Engineer: The target is a DUF192 domain-containing protein from Pseudoalteromonas, possibly just one domain of it. The site spans strands, neighbouring loops and a helical stretch. The binder is an antibody Fv.

Target sequence: MTCSVFNHQLKTTAGHTVCNLFIANTWWLRLRGLLGRTLSENDGLLITPCNSVHMLGMRYAIDVIYLNKQNTIIKIVKNLRPWQFSACGKACKVIELSIKNGNTKTLKVGDNLIIE

Starting Fv: VH: QVQLVQSGAEVKKPGSSVKVSCKASGGSINDYISSWVRQAPGQGLEWMGWIIAVLGLTNYAQKFQGRVIITADESSNTAYMELNSLKSEDTAVYYCAKEKIIVTPAAVALFDEPTIIWGQGTMVTVSS VL: DIVLTQTPLSLPVSLGDQASISCRSSQSFVNDDDLILLHWYLQKPGQSPKLLIYKASDRASGVPDRFSGSGSGTDFTLKISRVEAEDLGVYFCSQPNPSLRTTFGAGTKLELK

Predicted starting complex, target first:
């Protein structure tokens, strides 16, 4: 009995999948089963409402995408490393991705993403 | 919501130690960053340190480094602050405060609107 | 670590007055300039601090609209448009650094003349 908590998808407006997505919010208790595991290269975490990420001695680097309410990319941070901090005060959603996710290469600020 | 109840007032002699508890109800301590803040009589608030229990991670104010130990017990849903080598200037009300956070495999995220809950405070008096 | 300087340290008022309290931070650490983690608390006598304003300008739930916060960078202000008796007490500004190490200002006592 295995239930993937990454049951949403993050896509471009052209329909290309960026990652399988877990949506974390105030009631994120299912996320606890992921602690101690490295985020796989095709999986991502959406955190909302949220506008900052603190790496606080975590063990691996991530990529971070900040979205506004319209799911427009307003900031992209590549290779955010342990003990680093990132924020985007205008964001209301934060996406955490593996630095090995190759589907992010063409994403840029101003692009719209689709959450399904 | 979450409520915080701290242990009772204590009177201590110089050179001794105190351990103040902060029991949470209505939510798990694993969902919070737990801070300790003290206030000497007639003085302002002084941050002492925090613990993120689910990560086993602590951070202490430089002033208290080497004297303070902050711990958590998940089974009793209780955070603790121990202050060693007490001096008279350690006489203060000691507060626990908790802010709800999201701990991911890669990072700690803060909610846009903070949910911050304070305990009632614990008076610690250090006198001979 | 950040140093927060509040002025004034004591603010005598009459009920119905406008009050203004300043907090100056020794440094701005929001590298991409959009997040301001400056908070304001009120501590009434014999009580724990209570959050009033978060992120410099946003009122916490349940806080009356006579409270407003403003500022950016290193200079921040809390205003009370019409002081009521329940507003008396000590106001603290607070700011965490990127590692969530927190600094409090020394406090401003709002008291009747």
């Amino acid at each position: 009995m295995t239930c993937s908590v990454f049951n949403h998808q993050l896509k471009t407006t052209a329909g290309h999948t960026v990652c399988n997505l877990f949506i974390a919010n105030t009631w994120w208790l299912r996320l606890r089963g992921l602690l101690g595991r490295t985020l796989s290269e095709n999986d991502g975490l959406l955190i909302t409402p949220c506008n900052s990420v603190h790496m606080l001695g975590m063990r691996y680097a991530i990529d971070v995408i900040y979205l506004n309410k319209q799911n427009t990319i307003i900031k992209i941070v590549k290779n955010l490393r342990p003990w680093q901090f990132s924020a985007c005060g205008k964001a209301c959603k934060v996406i955490e991705l593996s630095i090995k996710n190759g589907n992010t290469k063409t994403l840029k600020v101003g692009d719209n993403l689709i959450i399904e | 919501q979450v409520q915080l109840v701290q242990s009772g007032a204590e009177v201590k002699k110089p050179g001794s130690s105190v351990k103040v508890s902060c029991k949470a109800s209505g939510g798990s301590i694993n969902d919070y960053i737990s801070s300790w803040v003290r206030q000497a009589p007639g003085q302002g608030l002084e941050w002492m340190g925090w613990i993120i229990a689910v990560l086993g991670l602590t951070n202490y104010a430089q002033k208290f480094q080497g004297r303070v130990i902050i711990t958590a017990d998940e089974s009793s849903n209780t955070a603790y602050m121990e202050l060693n080598s007490l001096k008279s200037e350690d006489t203060a009300v000691y507060y626990c405060a908790k802010e709800k956070i999201i701990v991911t495999p890669a990072a700690v995220a803060l909610f846009d609107e903070p949910t911050i809950i304070w305990g009632q405070g614990t008076m610690v008096t250090v006198s001979s | 670590d950040i140093v927060l300087t509040q002025t004034p340290l004591s603010l005598p008022v009459s009920l119905g007055d406008q009050a203004s309290i300043s907090c100056r931070s020794s440094q701005s650490f929001v590298n991409d300039d959009d997040l301001i983690l400056l908070h304001w608390y009120l501590q009434k006598p014999g009580q724990s601090p209570k959050l009033l304003i978060y992120k410099a300008s946003d009122r916490a739930s349940g806080v009356p609209d006579r409270f407003s916060g403003s500022g950016s960078g290193t200079d921040f202000t809390l205003k009370i448009s019409r002081v009521e008796a329940e507003d008396l007490g000590v106001y603290f500004c607070s700011q965490p650094n990127p590692s969530l190490r927190t600094t409090f200002g020394a406090g401003t006592k709002l008291e009747l003349k």

Analyst: All structures and outcomes here come from computation, and none from an assay. H: and L: mark the antibody's heavy and light chains, each numbered sequentially, and unprefixed residues belong to the target.

Engineer: The first trial is H:Ile52Leu + H:Val103Met + H:Leu110Ala. In CDR-H2, H:Ile52 grazes Leu56. In CDR-H3, H:Val103 brushes Trp28, Leu31 and Leu35, and H:Leu110 rests against His54. What happens to complex formation?

Analyst: It is predicted to be disfavoured, so the starting design remains the current lead. H:Met103 reaches Leu35 and Met58, but H:Leu52 has no stable contact, H:Ala110 gives up His54, and H:Asp112 loses Pro49. These losses may outweigh the gain, though no mutation can be singled out.

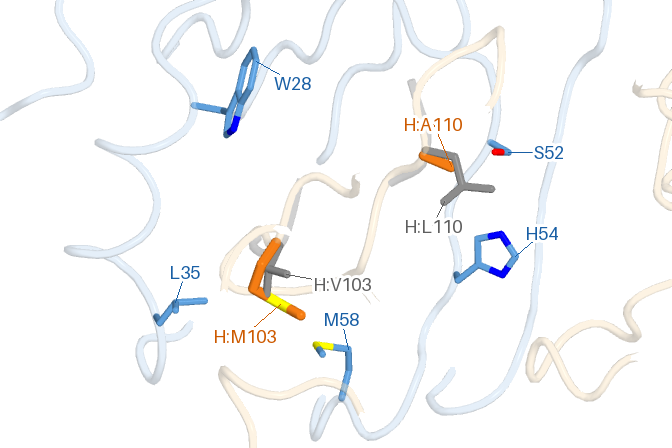
H:Val103Met and H:Leu110Ala are shown with Trp28, Leu35, His54 and Met58, with old side chains gray, new ones orange and target residues blue. These views use one predicted model apiece and draw its polar contacts as dashes; the text goes by what most predictions agree on, which may be fewer bonds.

Engineer: H:Asp112 in CDR-H3 touches Pro49 and shares a backbone hydrogen bond with it. Is H:Asp112Pro worse at binding than the current lead?

Analyst: No, they're predicted to be comparable, and the lead stays. Proline has no backbone NH to donate, and the bond disappears, but its ring meets Pro49, Cys50 and Asn51, perhaps compensating.

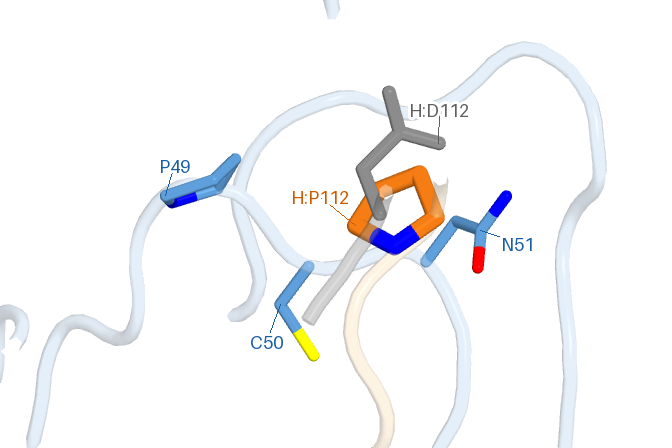
H:Asp112Pro is shown with Pro49, Cys50 and Asn51.

Engineer: What is expected of H:Pro105Met + H:Ala107Phe + H:Ala109Asn, all in CDR-H3? H:Pro105 contacts Leu34, H:Ala107 skims residues around His54, and H:Ala109 touches Ile47.

Analyst: Binding is likely impaired, so we keep the lead. The antibody sits differently, with H:Met105 against Leu35 and Met58, H:Phe107 against His54, and H:Asn109 without a lasting partner. A polar amide may suit Ile47 poorly, but the changed pose obscures the cause.

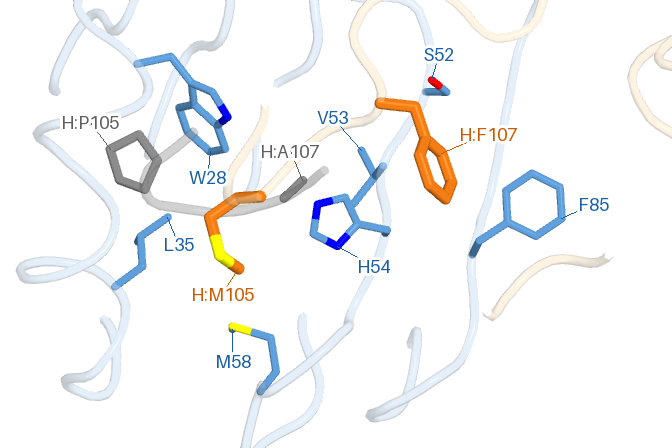
H:Pro105Met and H:Ala107Phe are shown with Leu35, Ser52, His54 and Met58, the old binder laid onto the new pose.

Engineer: H:Ala106 lies against Tyr60 and Ile62. How does H:Ala106Tyr affect complex formation?

Analyst: It is predicted to leave it about the same, and isn't kept. The tyrosine reaches Leu39, Leu45 and Glu96 and retains Ile62, but leaves Tyr60. A large ring apparently fits without net benefit.

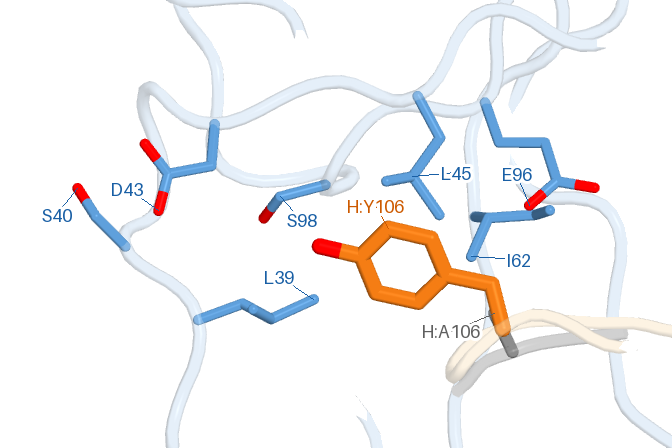
H:Ala106Tyr is shown with Leu39, Leu45, Ile62 and Glu96.

Engineer: Take H:Ala109Phe, where the alanine touches only Ile47. Does it bind worse than the lead?

Analyst: No, it's predicted to be better, and becomes the current lead. The ring keeps Ile47 and adds Cys50, Val53 and Val94. It probably fills a hydrophobic pocket that a methyl group leaves mostly empty.

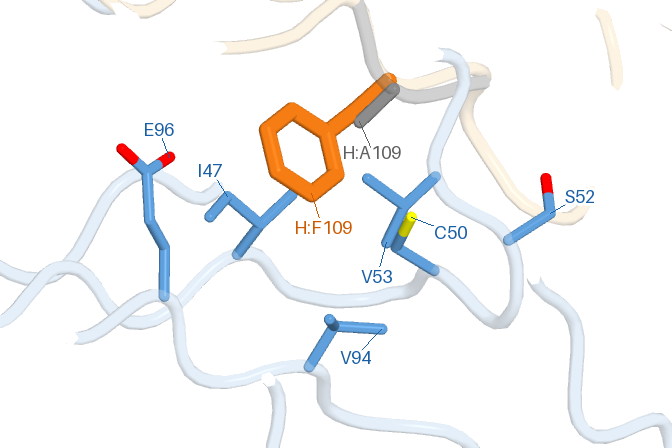
H:Ala109Phe is shown with Ile47, Cys50, Val53 and Val94.

Engineer: What is the expected outcome of H:Ala106Leu? The alanine still contacts Tyr60 and Ile62.

Analyst: Likely impaired binding, so alanine stays. Leucine keeps both partners and adds Glu96, while H:Pro105 loses Tyr60 and H:Asp31 loses Trp28. Since tyrosine is tolerated, size alone can't explain it. The branched shape may disturb the loop.

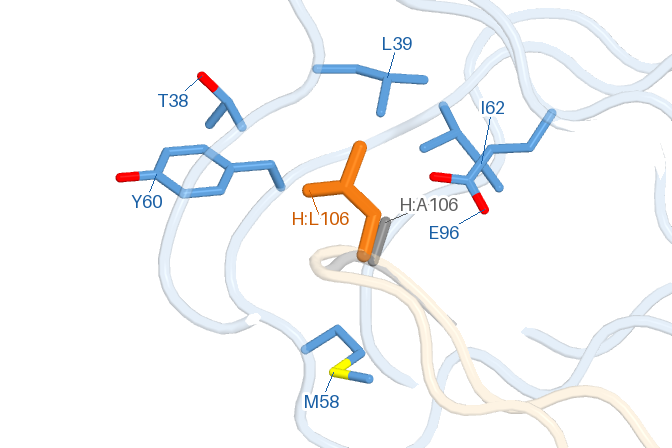
H:Ala106Leu is shown with Tyr60, Ile62 and Glu96.

Engineer: In CDR-L1, L:Leu35 sits against Phe85 and Ala87. What does L:Leu35Phe do to complex formation?

Analyst: It is predicted to favour it, and joins the lead. Phenylalanine keeps both contacts and extends to Asn51, Ser52 and Gly89, while neighbouring L:Asp34 gains a salt bridge with Lys90. The flat ring plausibly covers this surface more fully.

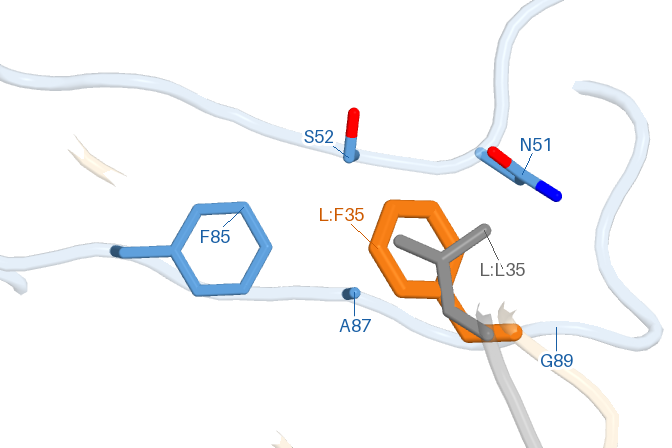
L:Leu35Phe is shown with Asn51, Ser52, Phe85, Ala87 and Gly89.

Engineer: Consider H:Ala106Gly + L:Leu37Arg + L:Ser99Asn. H:Ala106 now touches Tyr60, L:Leu37 in CDR-L1 has no consistent partner, and L:Ser99 in CDR-L3 grazes Leu56. Is this variant worse?

Analyst: No, binding is predicted to improve, and all three carry forward. The H:Gly106 backbone hydrogen-bonds to Glu96, L:Arg37 hydrogen-bonds to Ser52 and His54, and L:Asn99 meets Trp83. Glycine may let the backbone approach closely, and arginine offers long-reaching donors that leucine lacks. The credit belongs to the set.

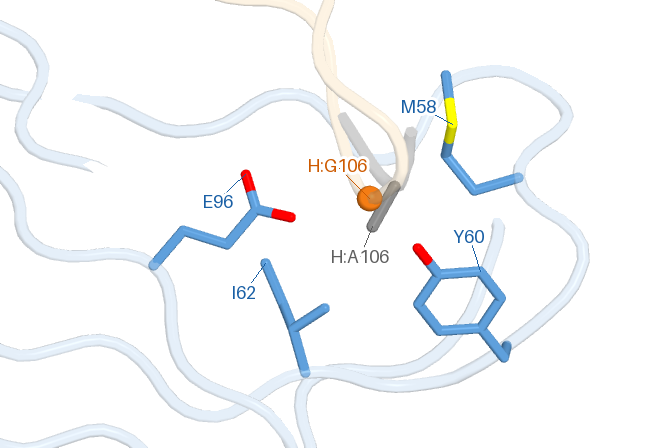
H:Ala106Gly is shown with Tyr60, Ile62 and Glu96.

Engineer: What is expected of H:Phe109Leu + H:Asp112Phe + L:Asp34Glu? H:Phe109 occupies its pocket, H:Asp112 holds Pro49 and Cys50, and L:Asp34 touches Gly89 and pairs with Lys90.

Analyst: Binding is likely impaired, and the lead stands. H:Leu109 misses Val53. H:Phe112 adds Asn51 and Cys92 but drops the backbone bond to Pro49. L:Glu34 still touches Lys90 but loses the salt bridge, despite its unchanged charge. Any of these could contribute.

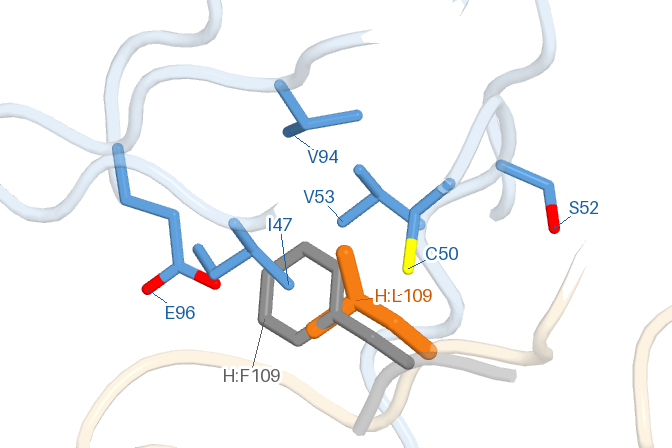
H:Phe109Leu is shown with Ile47, Cys50, Val53 and Val94.

Engineer: The H:Gly106 backbone bonds to Glu96. How does complex formation respond to H:Gly106Asn?

Analyst: It is predicted to be disfavoured, so glycine stays. Asparagine also bonds to Glu96 and touches Ile62, but H:Pro105 loses its backbone bond to Tyr60. As with leucine, the cost may lie in unsettling that neighbour.

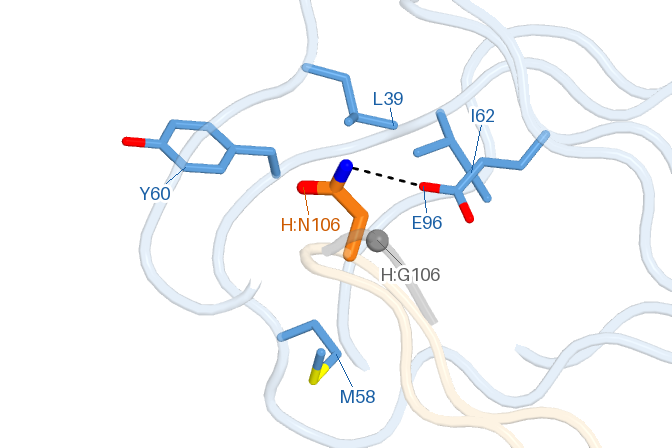
H:Gly106Asn is shown with Tyr60, Ile62 and Glu96.

Engineer: In the lead, H:Leu110 only brushes Pro49, Cys50 and His54. Is H:Leu110His worse at binding?

Analyst: Yes, it's predicted to be far worse, and is dropped. Histidine settles against His54, but L:Phe29 and L:Val30 lose Phe85, and L:Asp32 loses its bond to the Gly89 backbone. Leucine may help position the light chain, a role its own contacts wouldn't reveal.

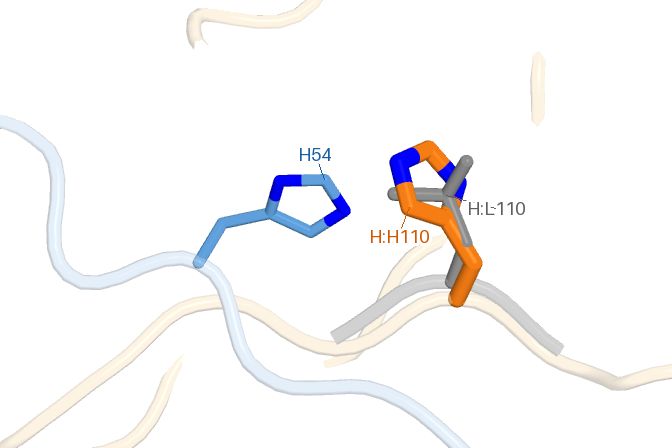
H:Leu110His is shown with His54.

Engineer: H:Phe109Ala + L:Phe35Leu + L:Arg37Leu restores three starting residues. It replaces the ring in the Ile47 pocket, the ring beside Phe85, and the arginine bonded to Ser52 and His54. What is the expectation?

Analyst: Likely greatly impaired binding, so the lead holds. H:Ala109 keeps only Ile47, L:Leu35 keeps only Phe85 and Ala87, and L:Leu37 has no firm contact. That fits the individual gains from the two rings, but doesn't isolate the arginine's share.

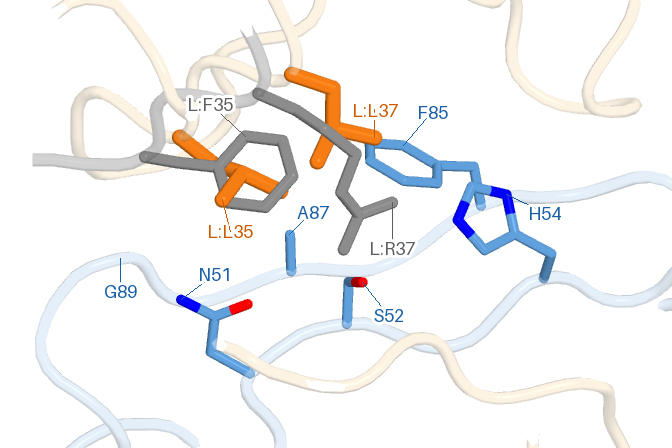
L:Phe35Leu and L:Arg37Leu are shown with Asn51, Ser52, His54, Phe85 and Ala87.

Engineer: H:Ile52 makes only glancing contact with Leu56. What does H:Ile52Ser mean for complex formation?

Analyst: It is predicted to be strongly disfavoured, and isoleucine stays. Serine has no steady partner, and CDR-L1 contacts around Phe85 and Gly89 shift. Losing so light a touch hardly explains the drop. Isoleucine may support the antibody's own loop structure.

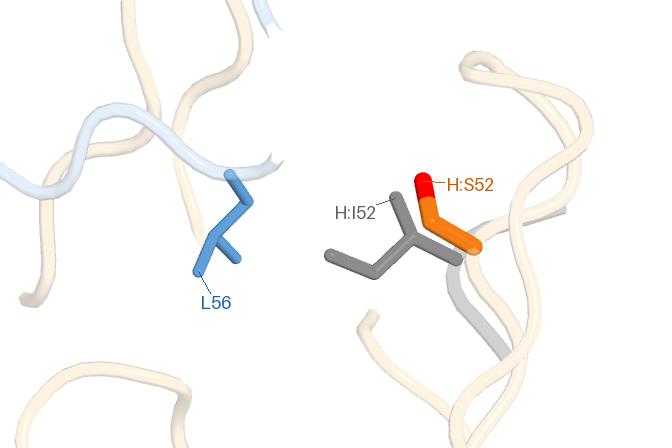
H:Ile52Ser is shown with Leu56.

Engineer: H:Pro105 now lies against Leu34 and Leu35, with a backbone bond to Tyr60. Does H:Pro105Gly bind worse?

Analyst: Yes, far worse by prediction, so proline remains. Glycine merely skims Gly36, Arg37 and Tyr60, and H:Gly106 loses its bond to Glu96. Proline probably supplies both nonpolar surface and rigidity, whereas consecutive glycines would loosen the loop.

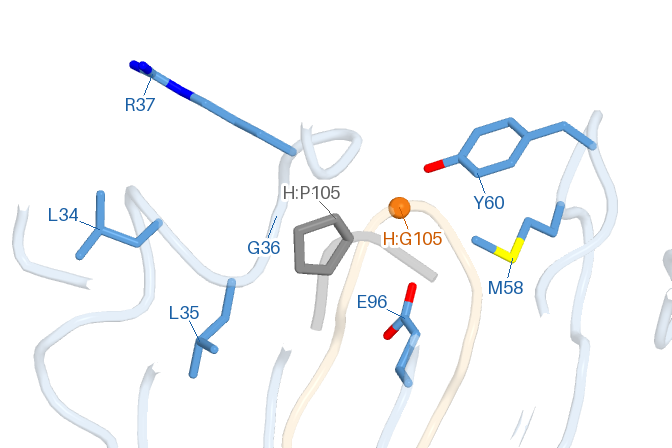
H:Pro105Gly is shown with Leu34, Leu35, Gly36, Arg37 and Tyr60.

Engineer: In CDR-L3, L:Pro98 touches Phe85 and bonds to His54 through its backbone. What is expected of L:Pro98Trp?

Analyst: Binding is likely impaired, and the lead is unchanged. Tryptophan keeps both interactions, so the contacts don't explain the result.

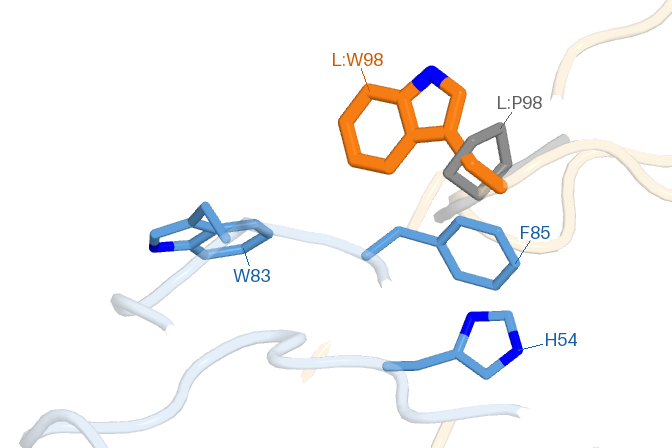
L:Pro98Trp is shown with His54, Trp83 and Phe85.

Engineer: Take H:Phe111Tyr + L:Phe35Leu + L:Leu100Gly. H:Phe111 in CDR-H3 grazes Thr48 and Pro49, L:Phe35 spans the surface from Asn51 to Phe85, and L:Leu100 in CDR-L3 contacts His54 and Leu56. How does complex formation fare?

Analyst: It is predicted to be strongly disfavoured, so none is kept. H:Tyr111 gains Pro49 as H:Asp112 loses it. L:Leu35 retains only Ala87 and Gly89, and L:Gly100 leaves Leu56 and scarcely reaches His54. Reduced light-chain packing is a plausible cause, though the effects can't be separated.

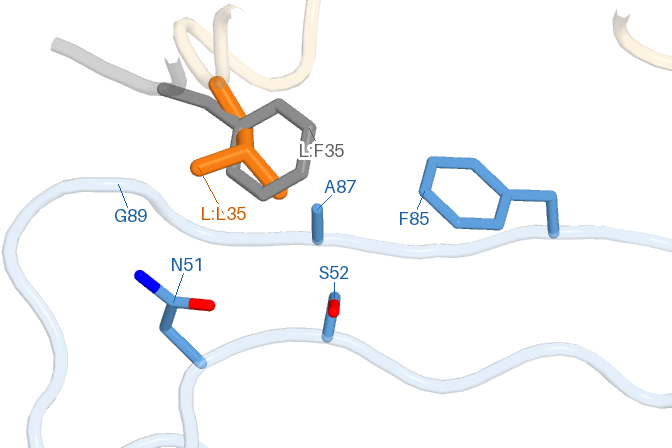
L:Phe35Leu is shown with Asn51, Ser52, Phe85, Ala87 and Gly89.

Engineer: Which design is best overall?

Analyst: The one carrying H:Ala106Gly + H:Ala109Phe + L:Leu35Phe + L:Leu37Arg + L:Ser99Asn. It is predicted to bind far better than the start, with a confidently modelled interface.

Final Fv: VH: QVQLVQSGAEVKKPGSSVKVSCKASGGSINDYISSWVRQAPGQGLEWMGWIIAVLGLTNYAQKFQGRVIITADESSNTAYMELNSLKSEDTAVYYCAKEKIIVTPGAVFLFDEPTIIWGQGTMVTVSS VL: DIVLTQTPLSLPVSLGDQASISCRSSQSFVNDDDFIRLHWYLQKPGQSPKLLIYKASDRASGVPDRFSGSGSGTDFTLKISRVEAEDLGVYFCSQPNPNLRTTFGAGTKLELK

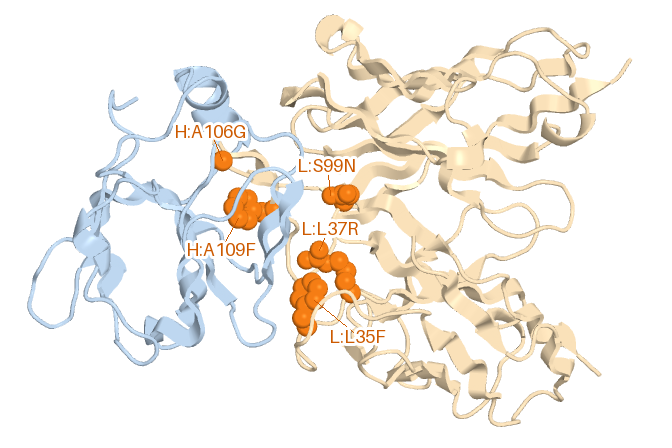
The whole final complex is shown with the target pale blue, the binder pale orange and side chains that differ from the start as orange spheres.

Engineer: So what does this target want from a binder?

Analyst: The predictions favour two aromatic anchors: H:Phe109 among Ile47, Cys50, Val53 and Val94, and L:Phe35 across Asn51, Ser52, Phe85, Ala87 and Gly89. They also favour H:Pro105 against Leu34 and Leu35, and L:Pro98 beside Phe85.

H:Gly106 bonded to Glu96, L:Arg37 bonded to Ser52 and His54, and L:Asn99 against Trp83 are favoured as a group. The best model also has H:Val108 pairing backbones with His54, L:Leu100 covering His54 and Leu56, and L:Asp34 bridging to Lys90, though none is tested alone.

The predictions argue against shrinking the anchors, replacing either proline, or putting leucine or asparagine at H:106. They also favour keeping the hydrophobic H:Ile52 and H:Leu110, where the polar replacements tried cost heavily even though both residues hardly touch the target.